An arginine on one of the target's helices lay where the two chains of the antibody met, with aromatic rings from the heavy chain (HC) against it and an aspartate from the light chain (LC) paired with its charge. The target was 5-carboxymethyl-2-hydroxymuconate Delta-isomerase from Gammaproteobacteria, and the binder was an antibody Fv. Every structure and every effect on binding described here was computed, so they are plausible estimates rather than measurements.

Target sequence: MPHLTLEYSTNAGPAPDSQRLFNALHVQLAQAGEFRTQDFKSRIFPVDTFHIGLGDGDASFVRLNIETFFGKSAQQKKAMSQVALRVLSEHFHQALTLGNCDIAVQITELERESYARVRSSDLVENA

Starting design: VH: QITLKESGPTLVKPTQTLTLTCTVSGFSLTSNFVHWIRQPPGKALEWLGVIWFKGFTFYNAAFMSRLTITKDNSKNQVVLTMNNMDPVDTATYYCARRILGLLTFDYWGQGTLVTVSS VL: DIQMTQSPSSLSASVGDRVTITCKASQDIFNYLAWYQQKPGKAPKLLIYDASKLDTGVPDRFSGSGYGTDFTFTISSLQPEDIATYFCQQGLVDPNTFGQGTKLEIK

Modelled complex:
């Protein structure tokens, strides 16, 4: 675990290079939150159908949700959100600087006892 | 025309505080970020830090206890303050622009040599 | 911190020669690598970003390649104005770190 979910309204400008974006997020979040980079699983959703406020402007949004287990300190979570916001701002810079864009980062904490997983590697004799 | 220029003292005594100002032209500090980088004589460049949106700062951990970066968007200035200078801090100090999306430093100031000695 | 190790530390070559400089990262930096040229008494000048993309106005005799940890910078035909020190830089994570430089001289 952790899992990243990135949603952006398609009017936020050019689609980002998702490999570059997630590679940067994985390394920087691993450093800030003490994760192994290989444990991240990320997905990106361009959102064609969206509504912001009263729907009367050129507003756009970018939202990243970081799912992790409980146990990170308040300082770690602040560092995680700040570095993630910086990476997103760099990859959505056109929307941020030229338009009306809202970029937000959220951390969702999960209980270990309600989390279950199996991997293909668990099905071989070296588990 | 995009320019960056470092200004401040060229000689500082050990234990004193260094203050350098980067004055920029041709771009806005509200949408671009200026980093501080130094080069000790004969050594590799060392990244020092940056001030970001909403006053967020990112500092090299090796210097963060004595390093402060501030900016004034209306004056087009980014200020480096480094406390407790030591002769090993003798270096050429650069400010450089890293625009969003490039992750590289595309425009540099000419640099200023700061010597730390008695 | 991600260490960037360049090789060689200095190099002599003749005008027209093909010159190759390498840079190795202590961990995977994907393609977050830049190459700079620095002439004596001058600030660094960006040549290549994203490992292989030439900055605007850079002559096409300069090129870069690599992905992951091993990167190569090439001058296809050395010119007299190419006398300089060349650095690599990783841009993946703070602190952004630089290679120690390769001093290039003309024979």
């Amino acid at each position: 675990m952790p899992h990243l979910t990135l949603e952006y309204s398609t009017n936020a400008g050019p689609a980002p290079d998702s490999q570059r974006l997630f590679n940067a997020l994985h390394v920087q979040l691993a450093q800030a939150g003490e994760f192994r980079t290989q444990d991240f699983k990320s997905r990106i959703f361009p959102v064609d159908t969206f509504h912001i406020g009263l729907g009367d402007g050129d507003a756009s949004f970018v939202r990243l949700n970081i799912e992790t287990f409980f146990g990170k300190s308040a300082q770690q979570k602040k560092a995680m959100s700040q570095v993630a916001l910086r990476v997103l701002s760099e990859h959505f810079h056109q929307a941020l600087t030229l338009g009306n864009c809202d970029i937000a980062v959220q951390i969702t904490e999960l209980e270990r006892e309600s989390y279950a997983r199996v991997r293909s590697s668990d099905l071989v004799e070296n588990a | 025309q995009i320019t960056l220029k470092e200004s401040g003292p060229t000689l500082v005594k050990p234990t004193q505080t260094l203050t350098l100002t980067c004055t920029v032209s041709g771009f806005s500090l509200t949408s671009n970020f200026v980093h501080w980088i130094r080069q000790p004589p004969g050594k590799a460049l060392e990244w020092l830090g940056v001030i970001w949106f909403k006053g967020f700062t990112f500092y090299n951990a090796a210097f963060m206890s004595r390093l402060t970066i501030t900016k004034d968007n209306s004056k087009n200035q980014v200020v480096l303050t480094m406390n407790n200078m030591d002769p090993v801090d003798t270096a050429t100090y650069y400010c450089a622009r890293r625009i969003l999306g490039l992750l590289t430093f595309d425009y540099w100031g000419q640099g200023t040599l700061v010597t730390v000695s008695s | 911190d991600i260490q960037m190790t360049q090789s060689p530390s200095s190099l002599s070559a003749s005008v027209g020669d093909r010159v190759t400089i390498t840079c190795k990262a202590s961990q995977d930096i994907f393609n977050y690598l830049a190459w700079y040229q620095q002439k004596p008494g001058k600030a660094p000048k960006l040549l290549i970003y994203d490992a292989s993309k030439l900055d605007t106005g850079v002559p096409d005799r300069f090129s870069g390649s690599g992905y992951g940890t091993d990167f190569t910078f090439t001058i296809s035909s050395l010119q007299p104005e190419d006398i300089a020190t060349y650095f690599c830089q990783q841009g993946l994570v703070d602190p952004n770190t630089f290679g120690q430089g390769t001093k290039l001289e003309i024979k």

Numbering runs sequentially along each chain, not by an antibody scheme. Binder residues carry HC or LC, and residues without a prefix belong to the target.

Step 1 combined F to E at HC position 58 with Y to L at LC position 32, and it seemed to leave predicted affinity far lower. In the starting design, HC F58 had rested against Q82 and R86, while LC Y32 had lain along R20 and hydrogen-bonded to its backbone. The variant could not be placed reliably on the target, so there were no new contacts to interpret. Removing a ring from each chain may have cost too much packing, but this step alone could not divide the blame.

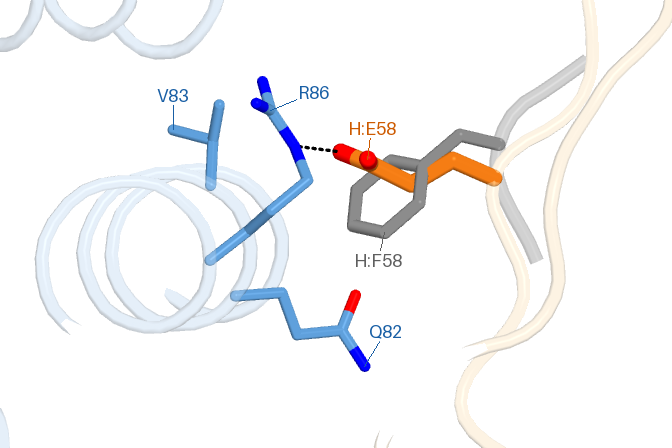
F to E at HC position 58, with the old side chain in gray, the new one in orange and the target's Q82, V83 and R86 in blue. Each close-up shows one of several predicted models, with close polar atoms joined by dashes; some don't hold up in repeat predictions, and the text doesn't count them.

In step 2, the variant with only F to E at HC position 58 behaved in the prediction as a weaker binder than the start. The glutamate touched R86 and formed a salt bridge with it, but the contact with Q82 was gone. Even with a new hydrogen bond from the HC G101 backbone to R20, a charge pair apparently could not replace the broad face of the ring. The loss was smaller than in step 1, suggesting that the LC leucine had done additional harm there.

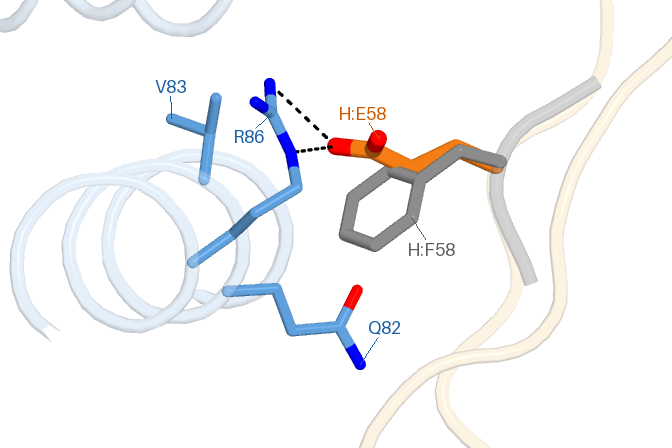
F to E at HC position 58, beside Q82, V83 and R86.

Step 3 made four HC substitutions: F to L at position 53, F to R at position 56, R to K at position 98 and L to F at position 100. The computed verdict was a severely impaired binder. Beforehand, HC F53 had touched L96, HC F56 had touched Q82, HC L100 had sat against E90 and H93, and HC R98 had been near the like charge of R86. No dependable bound structure emerged, so the cause remained open. The starting design was still the best design so far.

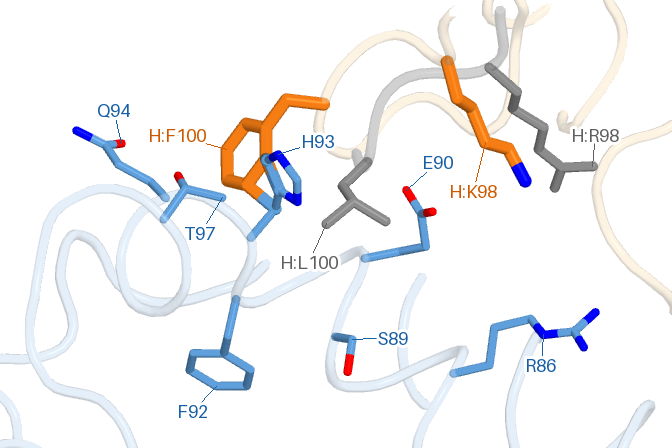
L to F at HC position 100 and R to K at HC position 98, with target residues including R86, E90 and H93.

In step 4, where F to L at HC position 53 and Y to F at LC position 32 were made together, predicted affinity climbed. HC position 53, in CDR-H2, gave up L96 and found no lasting partner. LC F32, in CDR-L1, lacked the hydroxyl for the hydrogen bond to the R20 backbone, but its ring stayed against R20 and also met A24. Elsewhere, HC R98 no longer lay close to R86. Relief of that repulsion could have helped, although neither substitution could be credited separately. Both were carried forward.

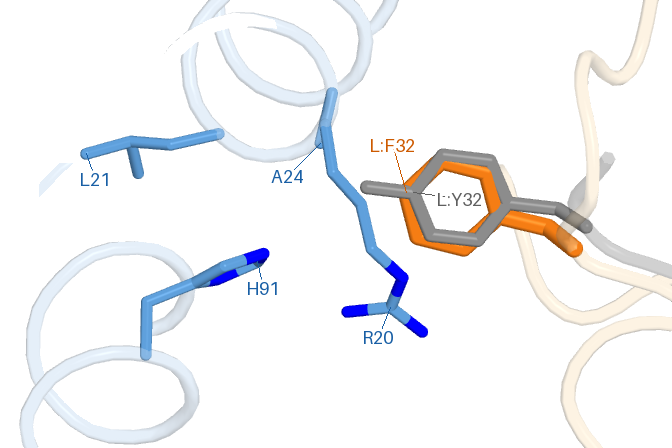
Y to F at LC position 32, among R20, L21, A24 and H91.

My read on step 5, D to Q at LC position 94, was a large predicted loss in affinity. This CDR-L3 aspartate had formed a salt bridge with R86, along with a backbone hydrogen bond to Q31. Glutamine is polar but longer and uncharged, and with it the binder's placement became uncertain. Since nothing else had been changed, the missing charge opposite R86 was a reasonable suspect. The aspartate stayed.

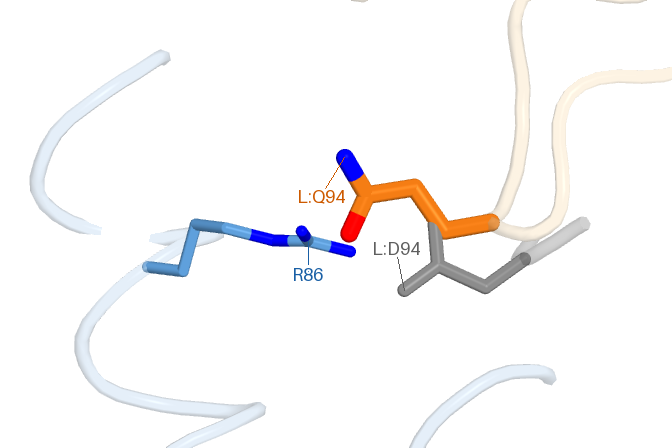
D to Q at LC position 94 near R86, with the variant laid onto the earlier design's pose.

Following N to D at LC position 31 in step 6, the modelled complex showed improved binding. The asparagine, which had hydrogen-bonded to R20 at the start, only grazed it in the best design so far. Aspartate has almost the same shape but carries a negative charge, and it settled against R20 in a salt bridge. Arginine's broad guanidinium group can engage more than one carboxylate, which probably explained why R20 accepted a partner besides LC D50. HC W52 also gained contact with L85, and the substitution was kept.

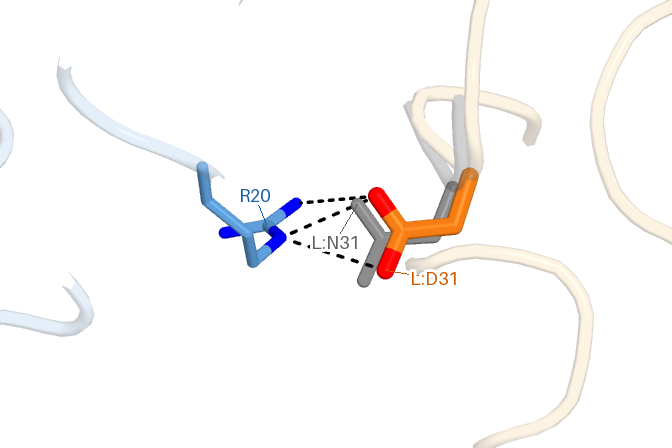
N to D at LC position 31, next to R20.

In step 7, F to I at HC position 56 appeared to leave computed affinity higher. Both the old and the new side chain at this CDR-H2 position lay against Q82, so the contacts did not explain the gain. The smaller, branched side chain may simply have fitted more comfortably. HC I56 joined the best design so far.

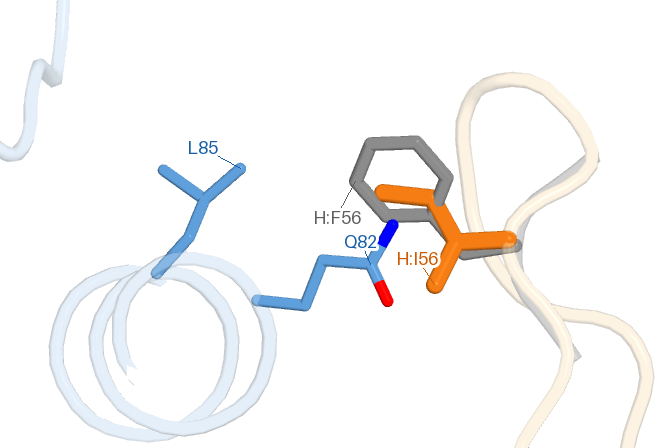
F to I at HC position 56, with Q82 and L85.

The step 8 variant, L to I at HC position 102, behaved in the model much like the best design so far. Neither isomer made persistent contact with the target, even though this position lay in CDR-H3 among residues that did. A conservative exchange there presumably had little to alter, and the leucine was retained.

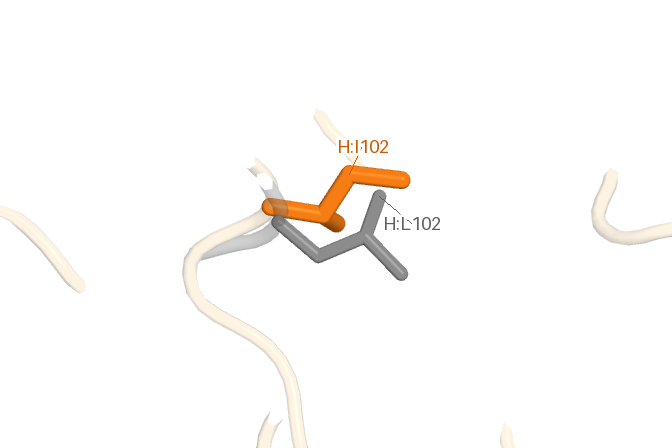
L to I at HC position 102, with no target residue near enough to be drawn.

For step 9, D to L at LC position 94, the predicted verdict was an impaired binder. Leucine rested against R86, but both the salt bridge and the backbone hydrogen bond to Q31 disappeared. Leucine branches much as aspartate does, so the result suggested that a similar outline was not enough without the polar chemistry. It was not adopted.

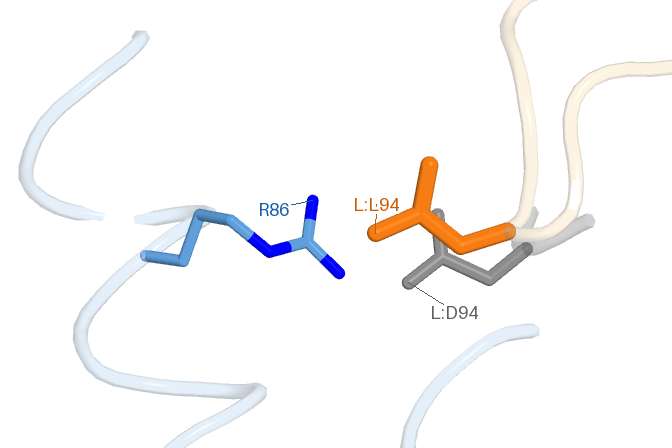
D to L at LC position 94, beside R86.

Step 10 brought together F to P at HC position 33, R to Q at HC position 98, F to P at HC position 105 and D to H at LC position 55. Where these were made, modelled affinity rose. Only HC position 98 engaged the target steadily: its arginine had by then formed a salt bridge with E90, and the glutamine replaced this with a hydrogen bond. E90 also gained hydrogen bonds from HC W52 and the HC G101 backbone, while HC L100 lost contact with S89 and LC V93 with Q28.

A set of neutral donors may have suited E90 better than the earlier arrangement, and the prolines may have reshaped the loops from behind the interface. No substitution was tested alone, so the gain belonged to the group, and all four went forward.

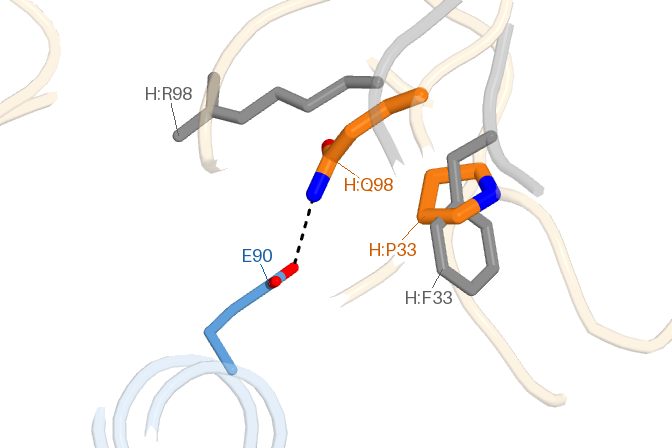
R to Q at HC position 98 and F to P at HC position 33, shown with E90.

I read step 11, D to Y at LC position 94, as a loss in predicted affinity. Tyrosine preserved the backbone hydrogen bond to Q31 and leaned on R86, but it could not form the salt bridge. The bond between HC W52 and E90 was also lost. An amide, an aliphatic side chain and an aromatic ring had now all fared worse than aspartate, and their shared lack of negative charge was the simplest explanation. LC D94 remained.

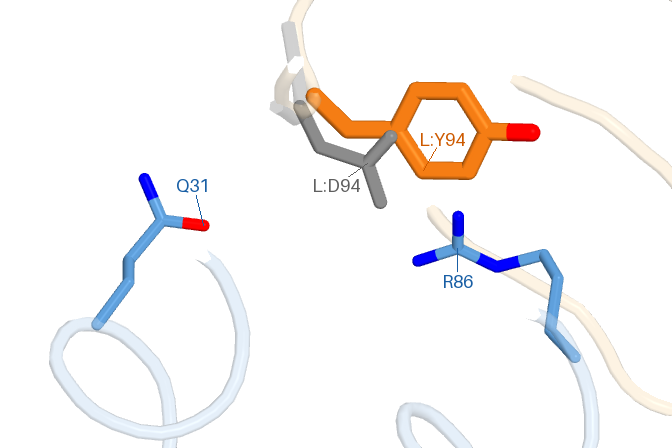
D to Y at LC position 94, with Q31 and R86.

Following F to Y at LC position 32 in step 12, the complex showed essentially unchanged computed binding. The restored tyrosine kept the packing against R20 and A24 and added hydrogen bonds to H91 and the R20 backbone, while HC W52 lost its bond to E90. A hydroxyl must give up water to bond within an interface, so its net benefit can be small. The result hinted that the gain in step 4 owed more to HC position 53, though the surrounding sequence had since changed. Phenylalanine was kept.

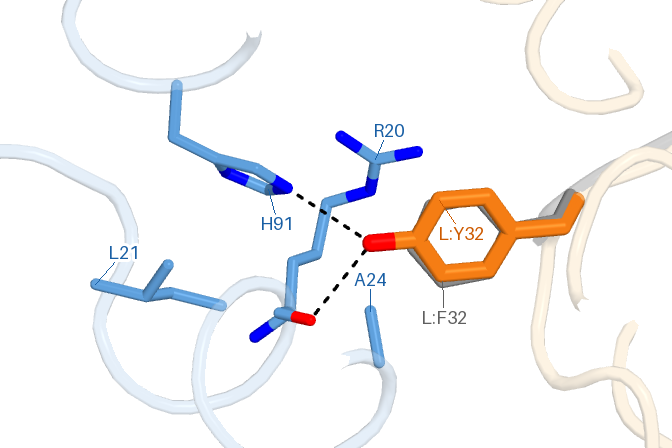
F to Y at LC position 32, among R20, L21, A24 and H91.

In step 13, V to M at LC position 93 seemed to leave predicted affinity about where it was. Valine had touched V27, and the longer methionine reached Q31 as well. The cost of ordering a flexible side chain may have offset the extra contact. The best design so far kept its valine.

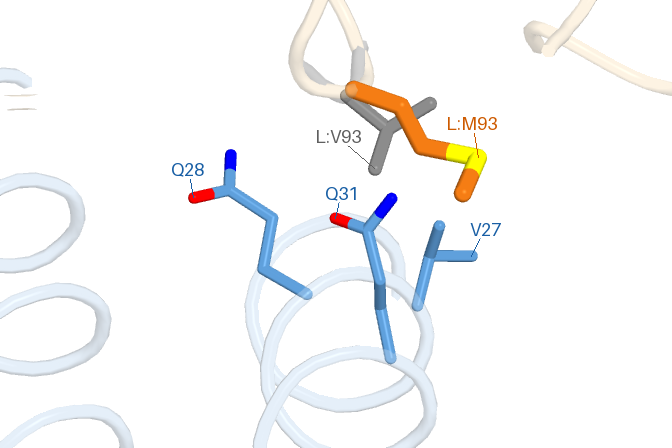
V to M at LC position 93, near V27, Q28 and Q31.

The step 14 variant, L to I at HC position 103, behaved as an equivalent binder in the prediction and was set aside. Either side chain lay against E90, so the position of the branch seemed unimportant. The hydrogen bond from HC W52 to E90 again vanished without an evident penalty, which made it a poor explanation for the loss in step 11.

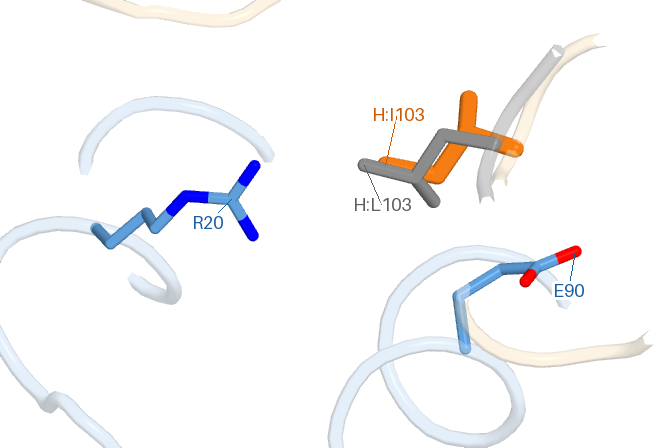
L to I at HC position 103, with R20 and E90.

Step 15 paired F to R at HC position 58 with D to E at LC position 31, and the computed verdict was a much weaker binder. HC F58 had covered Q82, V83 and R86, whereas arginine gave up that packing and put a positive charge near R86. LC E31 kept the salt bridge to R20, but no longer packed against it and came close to the negative D17. LC F30 gained contact with V27 as LC V93 lost it, and HC W52 let go of E90. Each substitution introduced a likely repulsion, so either or both could have been responsible, and neither was kept.

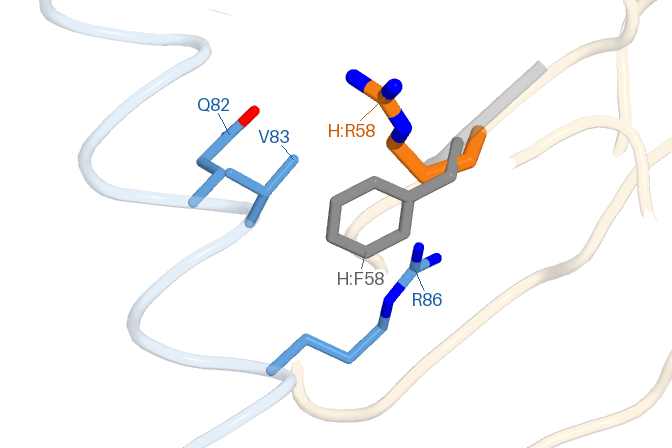
F to R at HC position 58, beside Q82, V83 and R86.

Where D to E at LC position 50 was made, in step 16, predicted affinity was preserved. The CDR-L2 glutamate maintained the salt bridge with R20 and added some packing against it, while the bond from HC W52 to E90 was absent. This position apparently tolerated either length of acid, and the aspartate stayed.

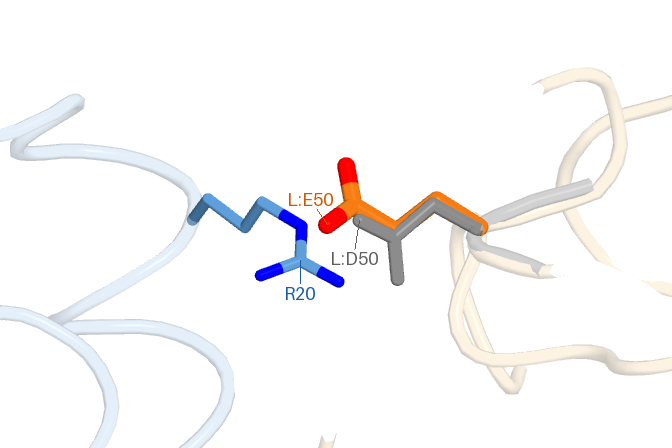
D to E at LC position 50, next to R20.

The best design overall was the one from step 10, which had a confidently modelled interface and was predicted to bind far better than the start. It differed from the start by HC P33, HC L53, HC I56, HC Q98 and HC P105, together with LC D31, LC F32 and LC H55.

Final design: VH: QITLKESGPTLVKPTQTLTLTCTVSGFSLTSNPVHWIRQPPGKALEWLGVIWLKGITFYNAAFMSRLTITKDNSKNQVVLTMNNMDPVDTATYYCARQILGLLTPDYWGQGTLVTVSS VL: DIQMTQSPSSLSASVGDRVTITCKASQDIFDFLAWYQQKPGKAPKLLIYDASKLHTGVPDRFSGSGYGTDFTFTISSLQPEDIATYFCQQGLVDPNTFGQGTKLEIK

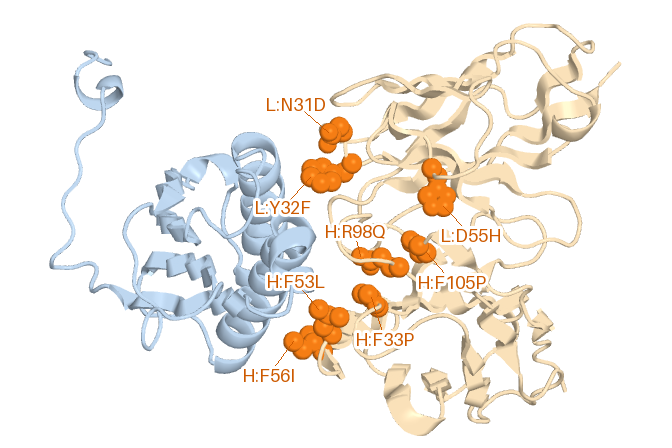
The whole final complex, with the target in pale blue, the binder in pale orange and the side chains that differ from the start as orange spheres.

The predictions favored a binder that met both R86 and R20 with acidic side chains and aromatic rings. At R86, that meant LC D94 for the charge, with HC W52 and HC F58 for packing. At R20, it meant aspartate at LC position 31, either acid at LC position 50, and phenylalanine or tyrosine at LC position 32. E90 was served by hydrogen bonds from HC Q98, HC W52 and the HC G101 backbone, an arrangement favored only as part of a group of substitutions, and by leucine or isoleucine at HC position 103. Isoleucine was preferred to phenylalanine at HC position 56 against Q82, while LC L92 and LC V93 supplied hydrophobic cover around A24 and V27. The predictions argued against an uncharged residue at LC position 94 or a charged one in place of HC F58 and, less certainly, against removing the ring at LC position 32 or extending an acid toward D17.